A tryptophan in a loop stood out in the otherwise helical binding site of this target, the Nitrosopumilus output domain-containing protein from Thermoprotei. The binder was a nanobody, numbered here sequentially along its chain. All structures and binding outcomes below were computed, and none was measured.

Target sequence: MLEVTATDPCKEVLGKHEDVRLGVAKLLNSIAPWLFQVLNFHFKMKLGKDIVTLLINSPKEFYEALTKIYGELGAEMLIEVLDKKLRELKLVESPTQTLTYIIKYGEDREEICKLLLKIAEKT

Starting nanobody: QVQLQESGGGLVQAGGSLRLSCVASGRTEGILSMVWFRQAPGKERKFVAAIGDGRTYYAESVKGRFTISRDNAKNTVHLQMNSLKPEDTAVYYCHSLVPGGFRHYWGKGTQVTVSS

Predicted starting complex, target first:
């Protein structure tokens, strides 16, 4: 039996899943009316997973699903608008690492989960 | 590019029925799906039913009571709502998505009120 020895920020997101969901929904819906509900419906129908679950477990799969809905340019535009809104809220402060890069390459999954926790606290 | 207009809402007693319609006009080629959502006062918007690619989908709360159908000749989607309950009270919105770009379209909504 493996012992849990360190705090996993993505595990913390699971413990606060509803707060994270509400924060993500508020953020997406600020871009377009009901955008969260529309995307969450399509992701659940096509992938069997909601948006928060995809962001925690597979940011690349989240991005790919967006491209199937909006095309690559539309998906990048949506994520760039999200990045801008998050910077206005001071939740993303890196001058060189964009949200598009983080989501597309998935190398910083812990950074995504830390961001989700900040979104939940701020909203 | 696409305009959606809902109709058929109203006031009905519990156990009654209503039939909603959503007419799509404009450049309707390439519409991926036609979806009904609803929003009760103070609540988030929720999926109700969808039709697309020859398949239908239903939220668990309405399965067996609601039926979505499409009249291809009139670019119209219908939602037959039977055995209505007070918890079905909401504004019902029609939505369509055209793939490519950031394009989604909403109707203005139609009120459904179910009294006990």
């Amino acid at each position: 039996m493996l012992e849990v020895t360190a705090t996993d920020p993505c595990k913390e997101v699971l413990g606060k899943h509803e707060d994270v969901r509400l924060g993500v929904a508020k953020l997406l819906n600020s871009i377009a009316p009901w955008l969260f509900q529309v995307l969450n419906f399509h992701f659940k129908m096509k992938l069997g997973k909601d948006i928060v679950t995809l962001l925690i477990n597979s940011p690349k799969e989240f991005y790919e699903a967006l491209t199937k809905i909006y095309g690559e340019l539309g998906a990048e535009m949506l994520i760039e608008v999200l990045d801008k809104k998050l910077r206005e809220l001071k939740l993303v402060e890196s001058p060189t690492q964009t949200l598009t890069y983080i989501i597309k390459y998935g190398e910083d999954r812990e950074e995504i989960c830390k961001l989700l926790l900040k979104i939940a606290e701020k909203t | 590019q696409v305009q959606l207009q809902e109709s058929g809402g109203g006031l009905v007693q519990a156990g009654g029925s209503l039939r909603l319609s959503c007419v799509a006009s404009g450049r309707t080629e390439g519409i991926l799906s036609m979806v009904w959502f609803r929003q009760a006062p103070g609540k988030e918007r929720k999926f109700v039913a969808a039709i697309g690619d020859g398949r239908t989908y239903y939220a668990e709360s309405v399965k067996g009571r609601f039926t979505i159908s499409r009249d291809n000749a009139k670019n119209t989607v219908h939602l037959q709502m039977n055995s209505l309950k007070p918890e079905d009270t909401a504004v019902y919105y029609c939505h369509s998505l055209v793939p490519g770009g950031f394009r989604h379209y909403w109707g203005k909504g139609t009120q459904v009120t179910v009294s006990s």

At the start, the nanobody's framework covered that tryptophan, target Trp34, along with Gln37 and Val38. CDR2 lay against target Phe41 and Met45, while CDR3 reached His42, Leu35 and Tyr70. Every substitution was made in the nanobody.

## Trial 1: R55K, Y57E, G101P

In CDR2, Arg55 had no steady contact and Tyr57 rested on target Met45; in CDR3, Gly101 grazed target Tyr70 and Gly74. Once R55K, Y57E and G101P were in the sequence, predicted affinity was higher, and this became the current lead. Lys55 lay against Met45 and hydrogen-bonded to its backbone, Glu57 met target Phe41 and formed a salt bridge with Lys44, and Pro101 only brushed Tyr70. The new polar pairings may have helped, though no substitution was tested alone.

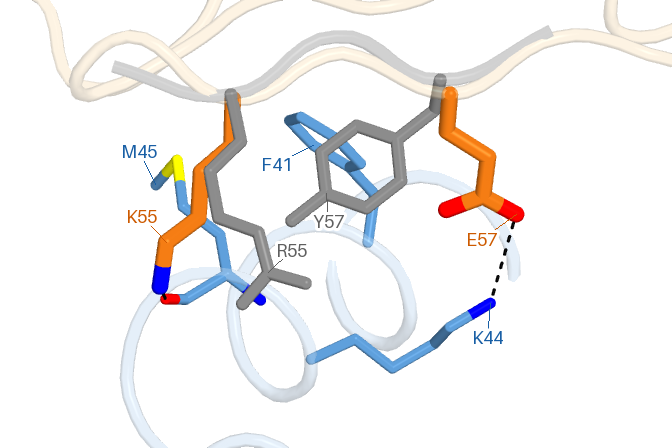
Y57E and R55K by target Phe41, Lys44 and Met45, with the old binder laid onto the new pose (old side chains gray, new orange, target blue). Dashes in these pictures mark polar contacts in a single prediction; the description keeps to bonds found in a majority of the models.

## Trial 2: K55F

K55F replaced the lysine that touched target Met45. The model returned greatly improved binding, and the substitution was kept. Phe55 gave up the hydrogen bond but spread across target Phe41, Lys44 and Met45, probably burying more nonpolar surface.

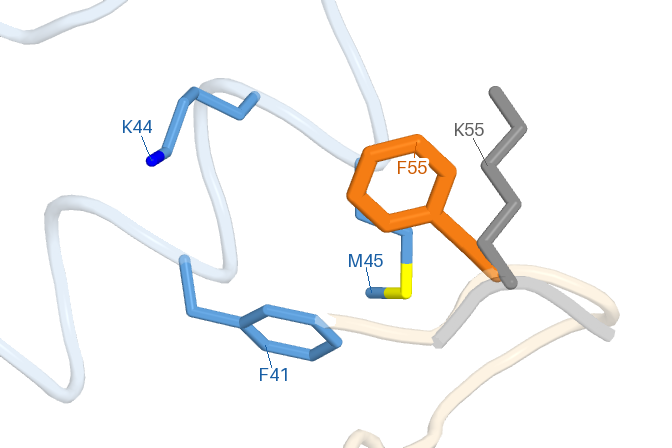
K55F by target Phe41, Lys44 and Met45.

## Trial 3: L32Y, I51V, G52R

Leu32 in CDR1 leaned on target His42; in CDR2, Ile51 grazed target Phe41, and Gly52 grazed Phe41 and Met45. There was reason to expect that L32Y, I51V and G52R made binding much weaker. No reliable pose emerged, and crowding by tyrosine or arginine was only a possible cause.

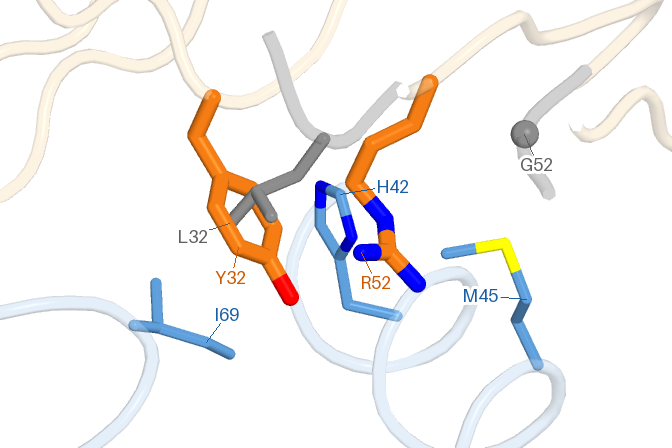
L32Y and G52R by target His42, Met45 and Ile69.

## Trial 4: F55K, T56L, P99R

Phe55 covered target Phe41, Lys44 and Met45, its neighbor Thr56 skimmed Phe41, and Pro99 in CDR3 skimmed target Lys68 and Ile69. Relative to the current lead, F55K, T56L and P99R strengthened the modelled association, and all were carried forward. Lys55 retained only Met45, Leu56 still skimmed Phe41, and Arg99 hydrogen-bonded to the backbone of Lys68. Since lysine had earlier trailed phenylalanine, the gain presumably came from the other substitutions, perhaps through that new bond.

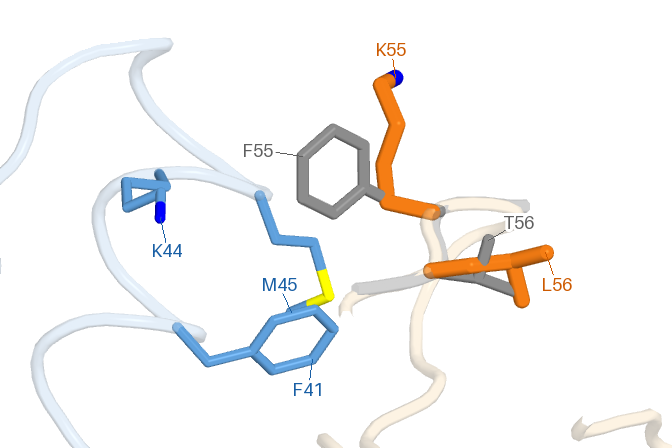
F55K and T56L by target Phe41, Lys44 and Met45.

## Trial 5: F102W

Phe102 in CDR3 sat against target Ile31, Trp34, Leu35 and Tyr70. With F102W, the binder was predicted to perform like the current lead, which stayed in place. Trp102 kept these partners except Trp34, so the patch apparently tolerated a larger ring without rewarding it.

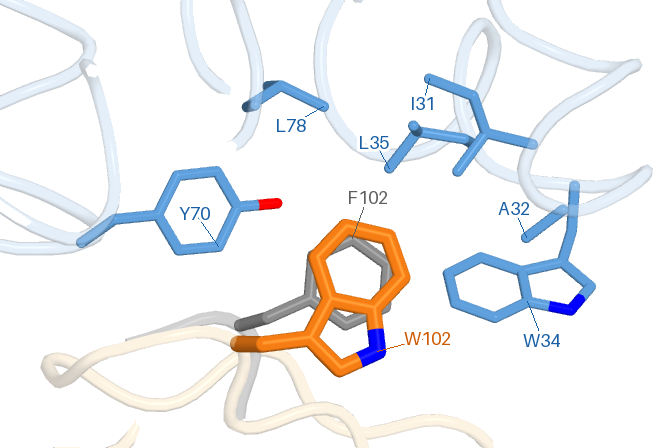
F102W among target Ile31, Trp34, Leu35 and Tyr70.

## Trial 6: D53W, H95F, H104A

Asp53 in CDR2 touched target Met45 and formed a salt bridge with Lys46. In CDR3, His95 contacted target Trp34 and Val38, while His104 contacted Trp34 and hydrogen-bonded to Tyr70. With D53W, H95F and H104A in place, computed affinity was far lower. The complex could not be modelled confidently; removing the salt bridge and hydrogen bond plausibly contributed.

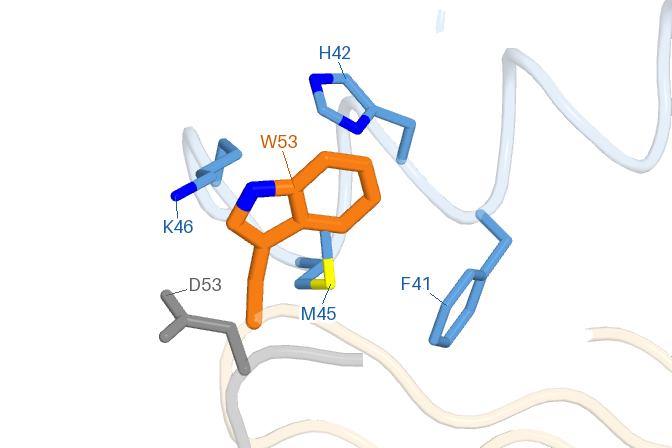
D53W by target Met45 and Lys46, with the variant laid onto the earlier pose.

## Trial 7: L97K

Leu97 in CDR3 nestled among target Val38, His42 and Ile69. The model's output for L97K was severely impaired binding, with no dependable pose. Burying a charge in this largely nonpolar spot was probably costly.

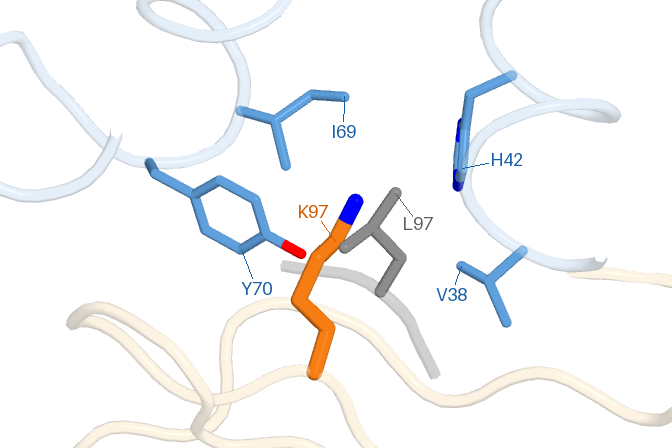
L97K by target Val38, His42, Ile69 and Tyr70.

## Trial 8: G100S

Gly100 in CDR3 shared a backbone-to-backbone hydrogen bond with target Ile69. G100S was expected to make binding much weaker. Ser100 lost the bond, and binder Phe102 slipped off target Trp34 and Leu35. Glycine can adopt backbone angles unfavorable to other residues, and this loop may have needed them.

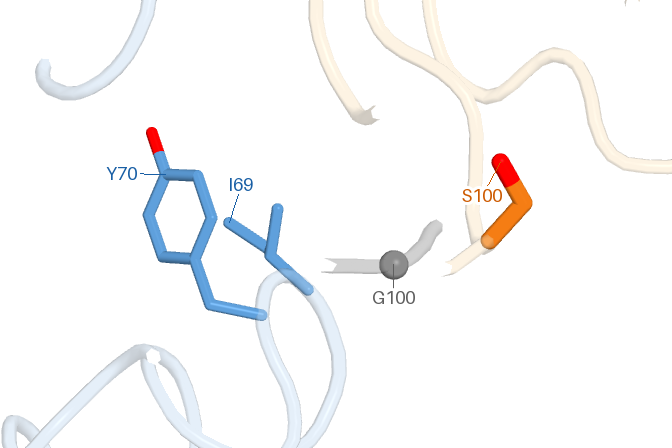
G100S by target Ile69 and Tyr70.

## Trial 9: G52L, V98R, P101S

Gly52 lay lightly on target Phe41 and Met45; in CDR3, Val98 grazed target Ile69, and Pro101 grazed Tyr70 and Gly74. Against the current lead, G52L, V98R and P101S sharply weakened the predicted association. Leu52 pressed on Phe41 and Met45, Arg98 found no steady partner, and Ser101 brushed Tyr70. The pose shifted and CDR1 lost contacts, possibly because the leucine needed room.

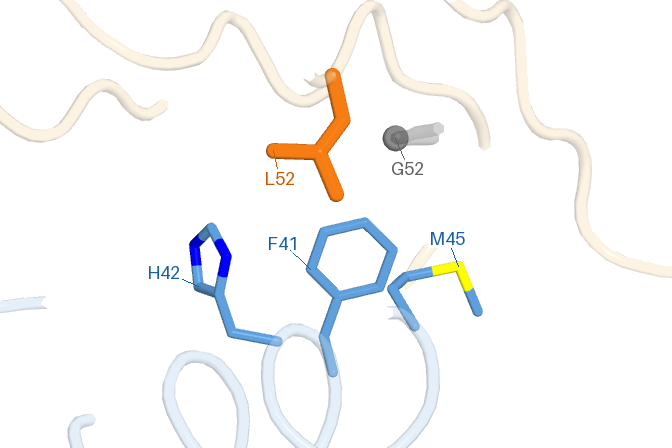
G52L by target Phe41, His42 and Met45.

## Trial 10: G52M, D53A, H104Y

Gly52 bordered target Phe41 and Met45, Asp53 paired with target Lys46, and His104 hydrogen-bonded to target Tyr70. Assessed with G52M, D53A and H104Y, the binder fell far short of the current lead in predicted binding. Without a trustworthy pose, added bulk and the missing carboxylate both remained suspects.

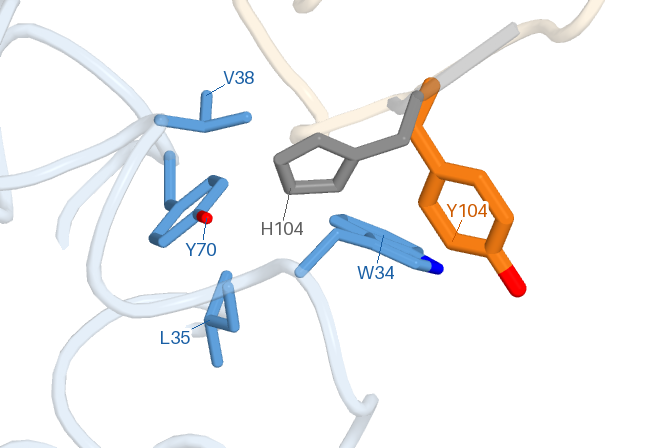
H104Y by target Trp34, Leu35, Val38 and Tyr70, with the variant laid onto the earlier pose.

## Trial 11: G52W, K55W, R103I

Gly52 and Lys55 both lay by target Met45, and Arg103 in CDR3 skimmed target Tyr70. Once G52W, K55W and R103I were introduced, predicted affinity dropped steeply, and the pose was uncertain. An aromatic ring had suited position 55 before, making tryptophan at 52 a likelier, though unproven, cause.

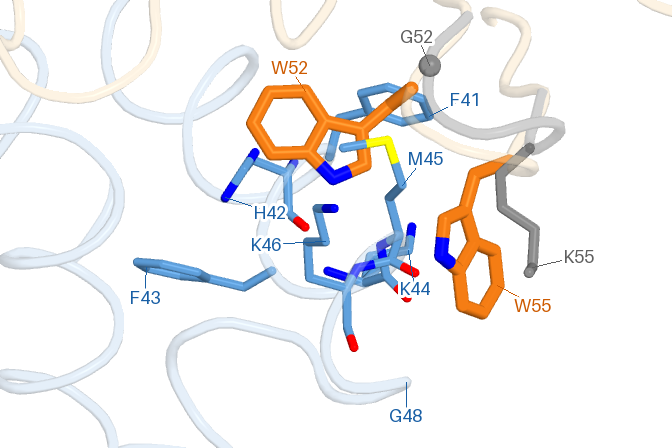
G52W and K55W by target Phe41, Lys44 and Met45, with the variant laid onto the earlier pose.

## Trial 12: E57D, L97P, P101S

Glu57 touched target Phe41 and paired with Lys44, Leu97 sat among target Val38, His42 and Ile69, and Pro101 grazed target Tyr70 and Gly74. For E57D, L97P and P101S, the model reported badly impaired binding and no reliable pose. Proline may have distorted CDR3, and the shorter aspartate may have missed Lys44.

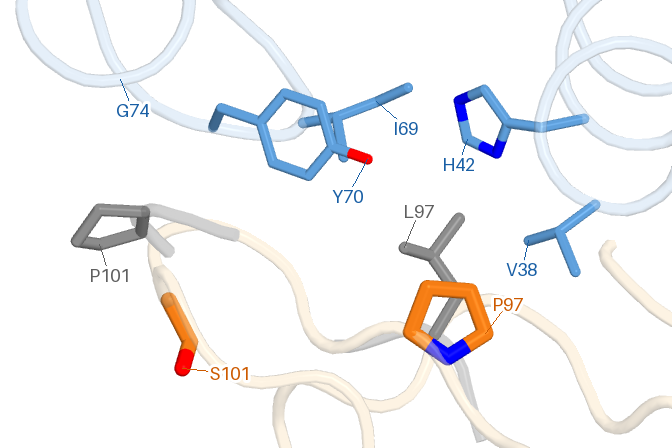
L97P and P101S by target Val38, His42, Ile69, Tyr70 and Gly74, with the variant laid onto the earlier pose.

## Trial 13: G52A

G52A added just a methyl group to the glycine beside target Phe41 and Met45. There was reason to expect much weaker binding. Ala52 contacted Phe41, but binder Asp53 left Met45 and binder His95 left target Trp34. This isolated substitution suggested that the position needed glycine's small size or backbone freedom.

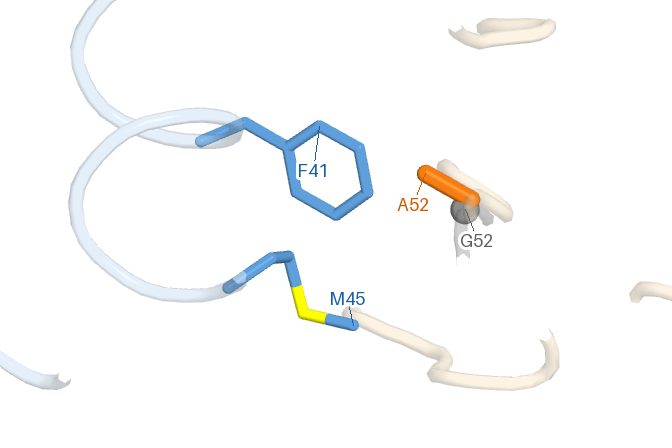
G52A by target Phe41 and Met45.

## Trial 14: I51G, R99N, P101V

Ile51 skimmed target Phe41, Arg99 bonded to the backbone of target Lys68, and Pro101 skimmed target Tyr70 and Gly74. Relative to the current lead, I51G, R99N and P101V greatly weakened the computed association. Val101 reached target Gly74 and Met77, but Gly51 and Asn99 had no steady contacts and the pose moved. The new packing apparently could not offset losses such as the Lys68 bond.

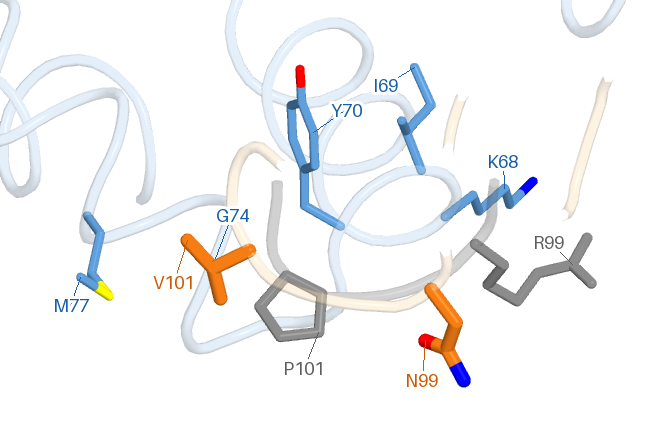
P101V and R99N by target Lys68, Ile69, Tyr70, Gly74 and Met77.

## Trial 15: S33N, R99K, G100N

Ser33 in CDR1 touched target Phe41, while Arg99 and Gly100 held the target backbone at Lys68 and Ile69. With S33N, R99K and G100N, the modelled binder substantially underperformed the current lead. No convincing pose formed; losing Gly100 might alone have been enough.

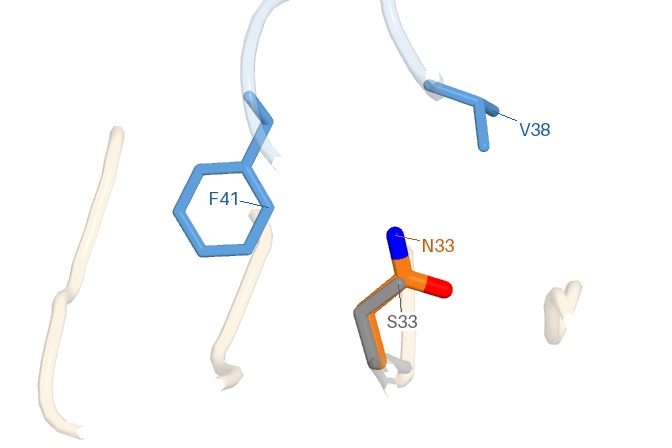
S33N by target Val38 and Phe41, with the variant laid onto the earlier pose.

## Trial 16: G100I

G100I put a branched side chain on the residue bonded to the backbone of target Ile69. With it, predicted affinity was far lower. Ile100 made no steady contact, and binder His95 and Phe102 left target Trp34. As with serine, the loop's shape probably suffered.

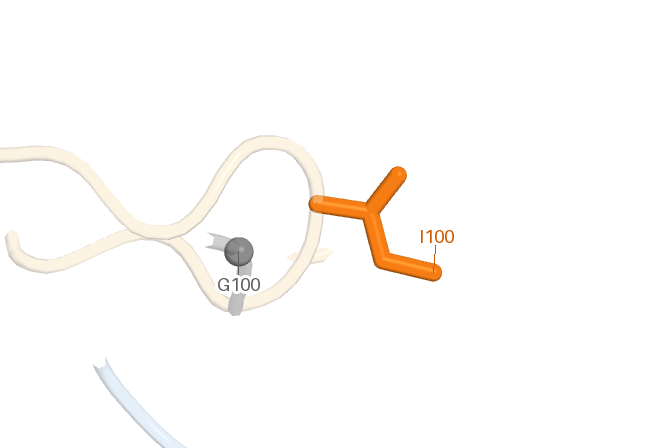
G100I, with the old binder laid onto the new pose and no target residue close enough to draw.

## Trial 17: L97R

L97R replaced the leucine among target Val38, His42 and Ile69. The model returned strongly impaired binding. Arg97 touched Ile69 and hydrogen-bonded to its backbone, but lost Val38 and His42 as the pose shifted. Like lysine, it seemed ill suited to this nonpolar spot.

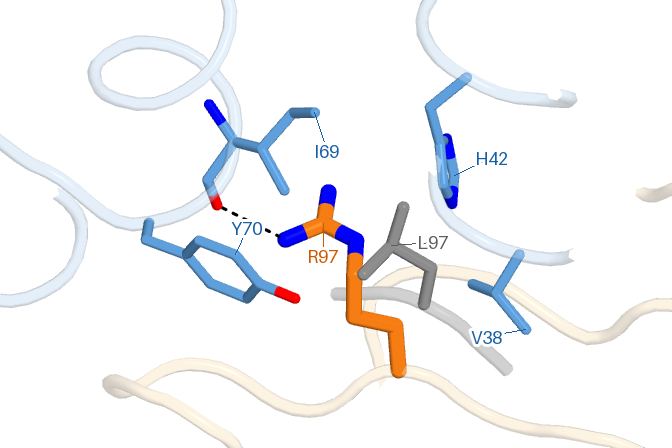
L97R by target Val38, His42, Ile69 and Tyr70.

## What the target wanted

The best design came from trial 4. It carried R55K, T56L, Y57E, P99R and G101P, with a confidently modelled interface and far better predicted binding than the start.

Final nanobody: QVQLQESGGGLVQAGGSLRLSCVASGRTEGILSMVWFRQAPGKERKFVAAIGDGKLEYAESVKGRFTISRDNAKNTVHLQMNSLKPEDTAVYYCHSLVRGPFRHYWGKGTQVTVSS

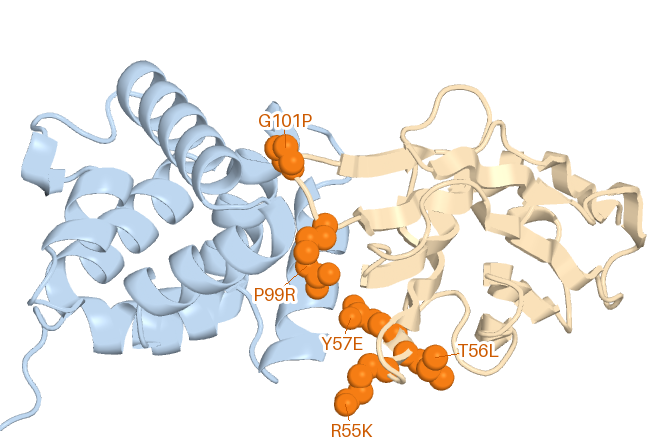
The final complex, with the target pale blue, the binder pale orange and side chains differing from the start as orange spheres.

The predictions favored nonpolar packing at the center: binder Leu97 among target Val38, His42 and Ile69, and an aromatic residue at binder position 102 against target Ile31, Leu35 and Tyr70. Binder Phe37, His95, His104 and Trp106 covered target Trp34. At binder position 55, phenylalanine beat lysine in the only direct comparison, but was never tried alongside Leu56 and Arg99.

Around that center, the favored design offered acidic Asp53 and Glu57 to target Lys46 and Lys44, and hydrogen bonds from Arg99 and His104 to the Lys68 backbone and Tyr70, although none of these was tested alone. Glycine was preferred at binder positions 52, beside target Phe41, and 100, bonded to target Ile69. The predictions argued against adding any of the tested side chains at those glycines or placing a positive charge at binder position 97, even when doing so created a new contact.